User: The target is a regulatory GntR family protein from Pseudonocardia.

Target sequence: MSSASNGTGERPDLFNALAHPLREQIRNGRFAAGALLPSESELARAAGTKRYSIRKALLLLQNEGLIEPVAGRGWAVVDQAVGRSGLLPRYRQIAEELRDGTVTGLLAPGSALPSETELMAAYGVSRATVRRALVVLESDGLISTYPGKGRYVRHR

Starting nanobody, numbered sequentially like the target: QVQLVESGGGSVQAGGSLRLSCAASGQTSSIKAVGWFRQAPGKEREGVAALIIALGITYYADSVKGRFTVSLDNAKNTVYLQMNSLKPEDTALYYCAAGTRVSFRLPREEVYDYWGQGTQVTVSA

Predicted structure:
């Protein structure tokens, strides 16, 4: 194991120091459950450090179960409020429930989805969590997003 | 805990109307979905109407669509089922049900955590 890596310029106590304010923002809700964190580059700029050091701090937070990687999207705060299924993060549960709506026809093809505000109220979650669920539906081809107009159930 | 009490059942001639009420008490702020189910003698209980409260999305079984209307009075914590153009085949014990999560599988009994004791509706020819 590398015991004295000086090429990247950081020590493990530096990584813990960088992780601490992020951990506190997760615990106090400033970074909402299910939300994506700012990018590694944005976090590095805000902290006045290298992206490598921020990545190491994020890995510490992942090991603590506070965040998880989202393929192609960066890092998300783990949604500790697992729903009745008990098996999935809240944004995935919401996405599966909305998918059920498209399958059952209660969310009819061509119709508008409930607004982000309505979904936030219905599920008791942040806008970020709702948006994350809607990204899943869009990536699965179930809805289309029209900026300024909302989201609509695709015809299949 | 949530308690549900149905009322408004009774006997009516075919073509008539009845309005069922379901009063909810207890931790009612936790309720996200409400539904009406019915069970005729010798048959399985079936979902007939339901509502996702915060989204205003309703479900109706094909057999009652256009004749039954589910609604909610938040001020009274009461769910209603307006039943019009009643037929003898609507004769059943009607149950109110409430669930604590948003679900689009509304006719499924697993969605609902709380159930009333039922109110009888009898429609004579």

Advisor: Every structure and binding outcome here is computed, not measured.

User: Which way do T to S at position 58 and L to K at position 106 move binding?

Advisor: Sharply downward, by prediction, with no reliable pose. In the parent, binder T58 grazes target L106 and binder L106 packs against it. A charge may suit that greasy contact poorly, but the mutations are not tested separately.

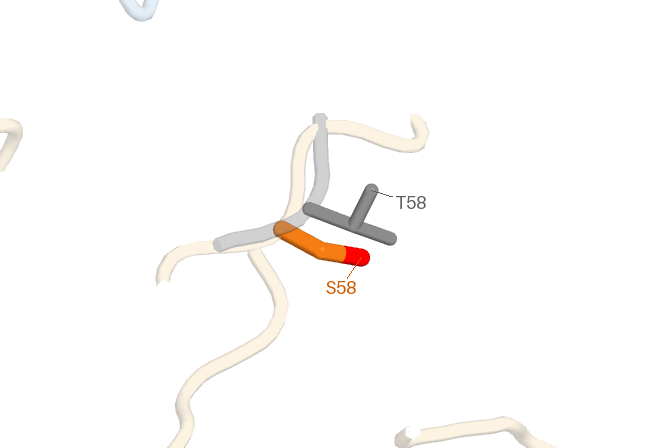
T to S at position 58, in close-ups that show old side chains gray, new ones orange and any nearby target residues blue. Here and below, any dashes link polar atoms that lie close in one sampled model; the discussion ignores those that don't recur across predictions.

User: Do Y to M at position 59 and L to I at position 106 make the binder stick better?

Advisor: No, predicted binding worsens. Binder M59 and I57 now pack against target L106, and binder A54 reaches target A121. However, binder I106 loses the leucine's contact, which the gains may not offset.

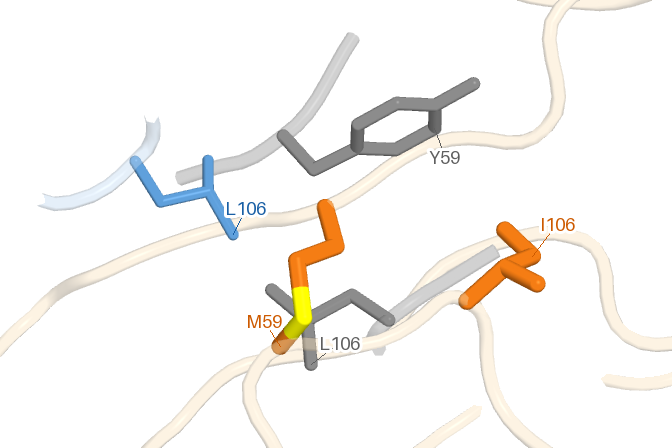
Y to M at position 59 and L to I at position 106, with target L106.

User: My colleague thinks Y to G at position 59 alone weakens binding. Does it?

Advisor: Yes, the prediction agrees. Either residue only brushes target L106, and binder F104 gains backbone hydrogen bonds to target E97 and T104, so the contacts leave the loss unexplained.

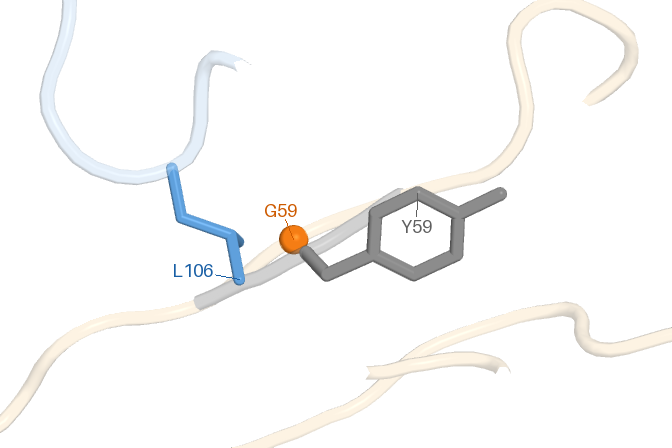
Y to G at position 59, overlaid near target L106.

User: Where do L to A at position 55, F to S at position 104 and R to A at position 105 take binding?

Advisor: Far downward in the prediction, without a dependable pose. In the parent's CDR2, L55 rests on target P114, E118 and A122. In CDR3, F104 nestles among target E97, L98, D100, G101, L106 and L107, while R105 forms a salt bridge with target D100. Shrinking all three probably removes too much interface.

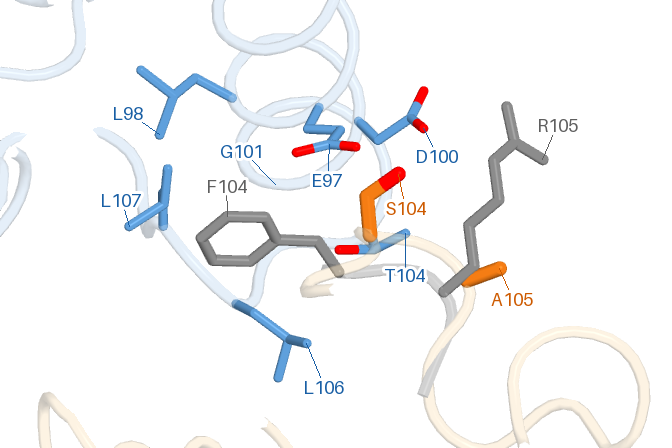
F to S at position 104 and R to A at position 105, overlaid near target L98 and D100.

User: Do L to H at position 55, R to L at position 101 and R to E at position 105 help?

Advisor: No, predicted binding is far worse, and the pose is uncertain. Binder R101 has no lasting contact to lose, but H55 makes a hydrophobic contact more polar and E105 could repel target D100.

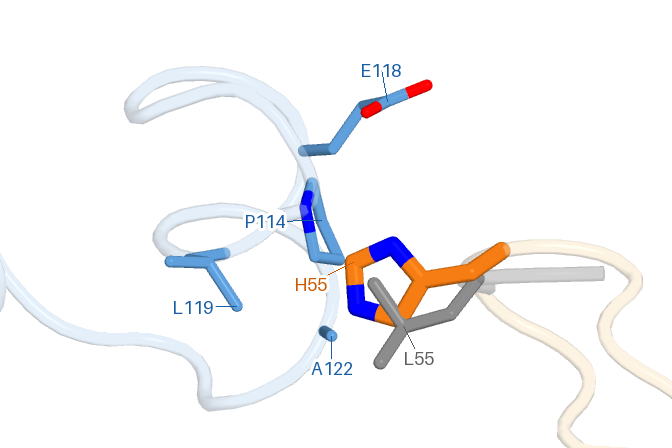
L to H at position 55, overlaid near target P114, E118 and A122.

User: Is the mutant with E to P at position 109 a poorer binder?

Advisor: No, predicted binding is comparable. Neither residue steadily touches the target, and the parent stays.

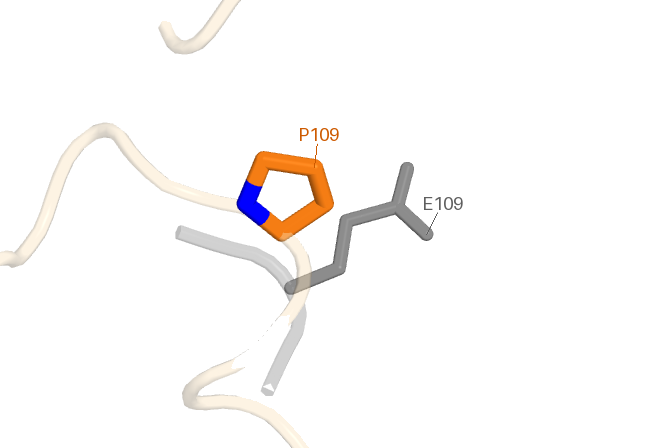
E to P at position 109.

User: In what direction, if any, does S to K at position 103 move binding?

Advisor: Upward, as predicted. The serine has no steady contact, whereas the longer, positive lysine packs against target E97 and forms a salt bridge, a plausible source of the gain. This mutant becomes the parent.

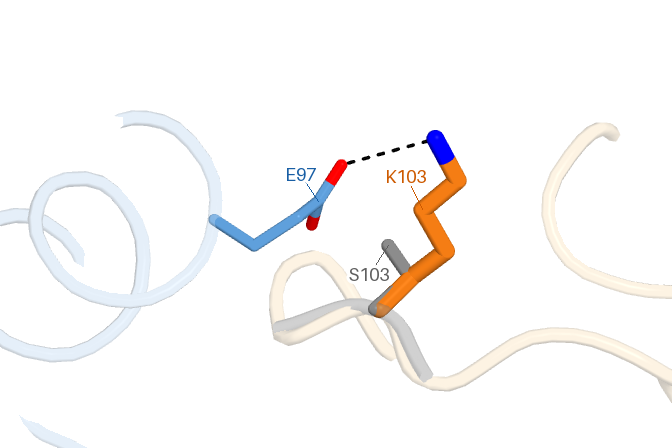
S to K at position 103, with target E97.

User: Do L to P at position 55 and Y to K at position 59 tighten binding?

Advisor: No, predicted binding falls steeply, and no convincing pose emerges. Proline could distort CDR2 at target P114, E118 and A122, while lysine replaces a ring that now packs on target L106.

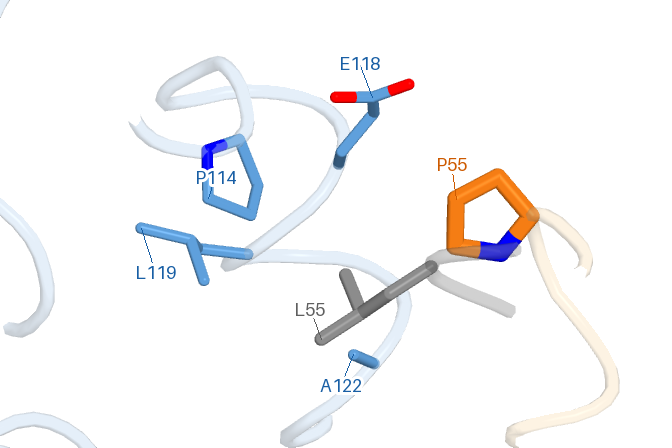
L to P at position 55, overlaid near target P114, E118 and A122.

User: Is my colleague right that T to R at position 58 with P to A at position 107 binds more poorly?

Advisor: No, it is predicted to bind more strongly and becomes the parent. Binder position 58 still only skims target L106 and position 107 still lacks steady contact, so the contacts offer no explanation.

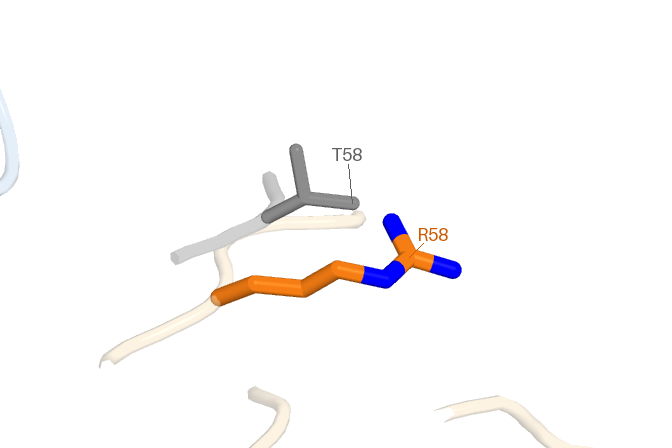
T to R at position 58.

User: How does binding shift with A to I at position 33, V to T at position 34 and R to K at position 105?

Advisor: Upward, by prediction, and all three carry forward. Neither CDR1 position holds a target contact before or after, and binder K105 keeps arginine's packing and salt bridge with target D100. The source of the gain is unclear.

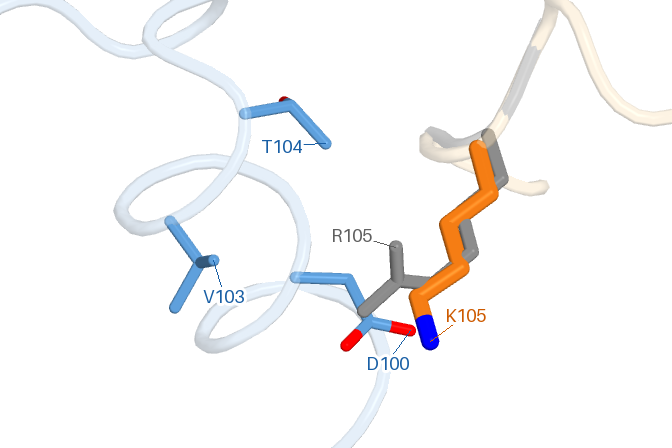
R to K at position 105, with target D100, V103 and T104.

User: Do L to V at position 55, I to K at position 57 and F to Y at position 104 improve the grip?

Advisor: No, predicted binding is much worse, with no trustworthy pose. Valine shortens the reach toward target P114, lysine replaces hydrophobic packing on target L106, and tyrosine adds a hydroxyl near the target's leucines. Any could contribute.

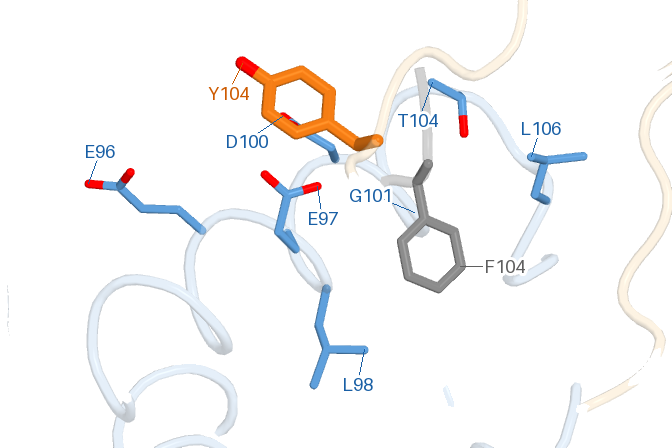
F to Y at position 104, overlaid near target E97, L98 and L106.

User: Do L to M at position 55, K to E at position 103 and F to Y at position 104 weaken binding?

Advisor: Yes, greatly, in the prediction, and the pose is unresolved. Binder E103 replaces the salt-bridge partner of target E97 with a like charge, but two major packing residues change too, so the cause is uncertain.

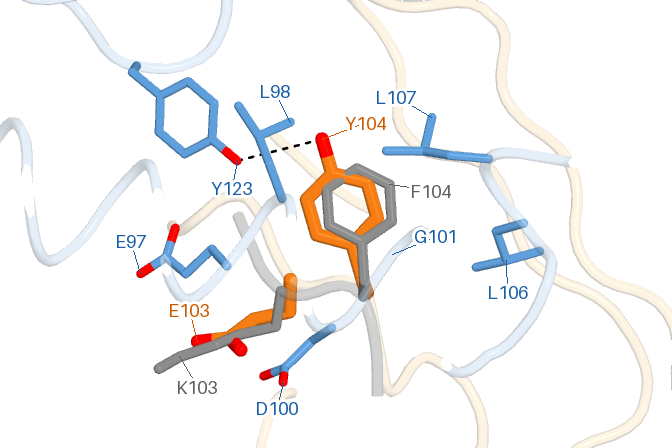
F to Y at position 104 and K to E at position 103, with target E97 and L98.

User: Which way does binding go with T to L at position 100, K to S at position 103 and K to R at position 105?

Advisor: Predicted binding stays about level, so the parent stays. Binder position 100 remains without steady contact, and R105 still pairs with target D100. Binder S103 gives up the bridge to target E97, suggesting it is dispensable in this combination.

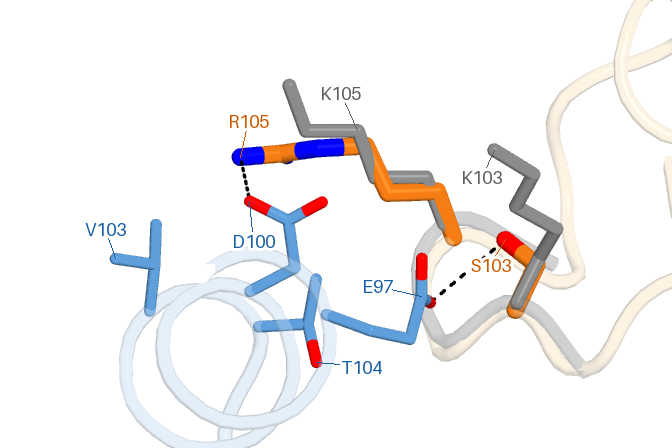
K to R at position 105 and K to S at position 103, with target D100 and E97.

User: Do A to I at position 54, L to N at position 55 and K to R at position 103 strengthen binding?

Advisor: No, predicted binding drops heavily, leaving no credible pose. Arginine keeps the charge facing target E97, but isoleucine may crowd target A122, and polar asparagine may replace leucine's packing poorly.

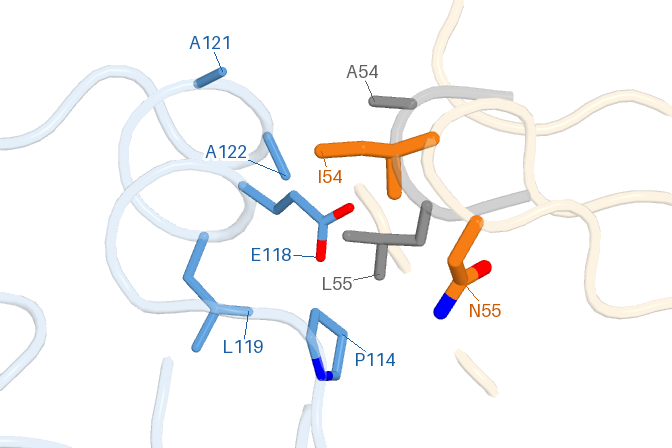
L to N at position 55 and A to I at position 54, with target P114, E118 and A122.

User: My colleague expects weaker binding from F to L at position 104 with K to R at position 105. Is that so?

Advisor: Yes, it is predicted to be far weaker. Binder L104 still packs on target L98, G101, L106 and L107, but loses packing on E97 and D100, despite a backbone hydrogen bond to E97. Binder R105 keeps its bridge and L55 gains target L119. Leucine may fill the ring's space poorly, though that mutation is not isolated.

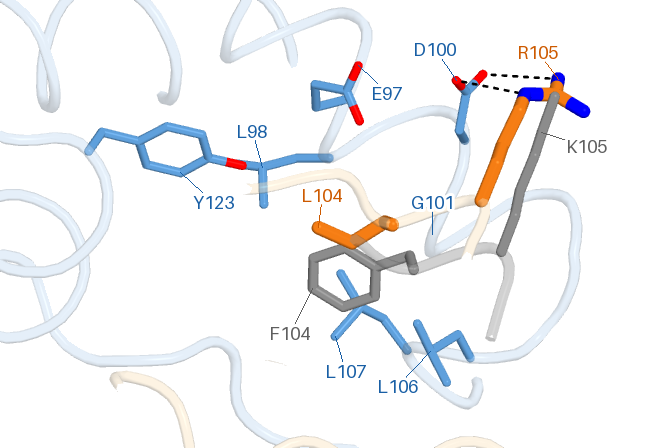
F to L at position 104 and K to R at position 105, with target E97, L98 and D100.

User: Where does binding head with K to S at position 103, K to R at position 105 and E to A at position 109?

Advisor: It stays roughly put in the prediction, and the parent is kept. Binder S103 again only grazes target E97, R105 holds target D100, and position 109 stays uninvolved.

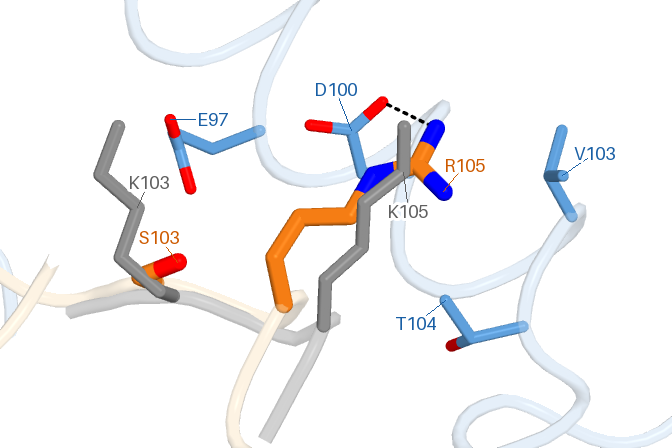
K to R at position 105 and K to S at position 103, with target D100 and E97.

User: Do K to T at position 103 and F to T at position 104 make it stick better?

Advisor: No, predicted binding is far worse and the pose shifts. Both threonines hydrogen-bond to target E97, but that salt bridge disappears, binder T104 packs only on target E97 and L106, and binder K105 loses its packing on target D100. The new polar contacts apparently cannot make up for this.

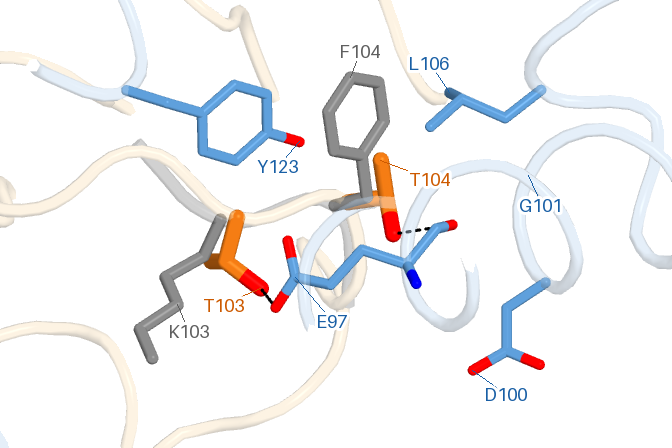
F to T at position 104 and K to T at position 103, overlaid near target E97, D100 and L106.

User: Which design is best overall, and what does this target want?

Advisor: The best carries I33, T34, R58, K103, K105 and A107. It is predicted to bind far better than the start, with a confidently modelled interface.

Final sequence: QVQLVESGGGSVQAGGSLRLSCAASGQTSSIKITGWFRQAPGKEREGVAALIIALGIRYYADSVKGRFTVSLDNAKNTVYLQMNSLKPEDTALYYCAAGTRVKFKLAREEVYDYWGQGTQVTVSA

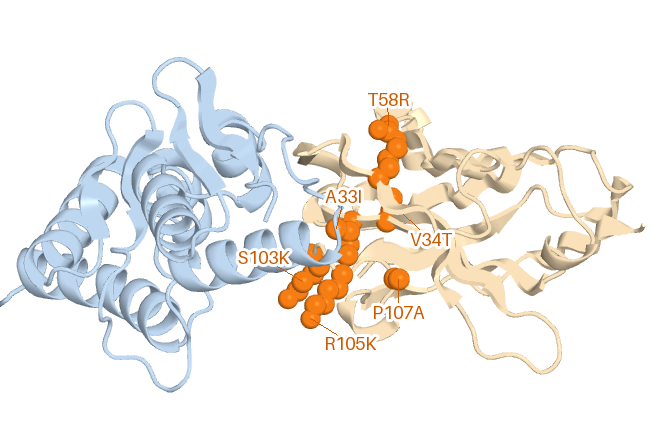
The final complex, with the target pale blue, the binder pale orange and changed side chains as orange spheres.

The predictions favor a hydrophobic core with positive charges alongside. Binder F104 sits against target L98, G101, L106 and L107, and binder L55 against target P114, E118 and A122. Every mutant replacing either fares far worse, though always with other mutations present. Binder A54 and V102 add small nonpolar contacts at target A122, with V102 also reaching Y123, while binder I57, Y59 and L106 surround target L106.

For the target's acidic residues, the predictions favor K or R at binder position 105, facing D100, and less firmly K at position 103, facing E97. They argue against acids at those two positions, shrinking the main packing residues, and charges in place of the side chains covering target L106.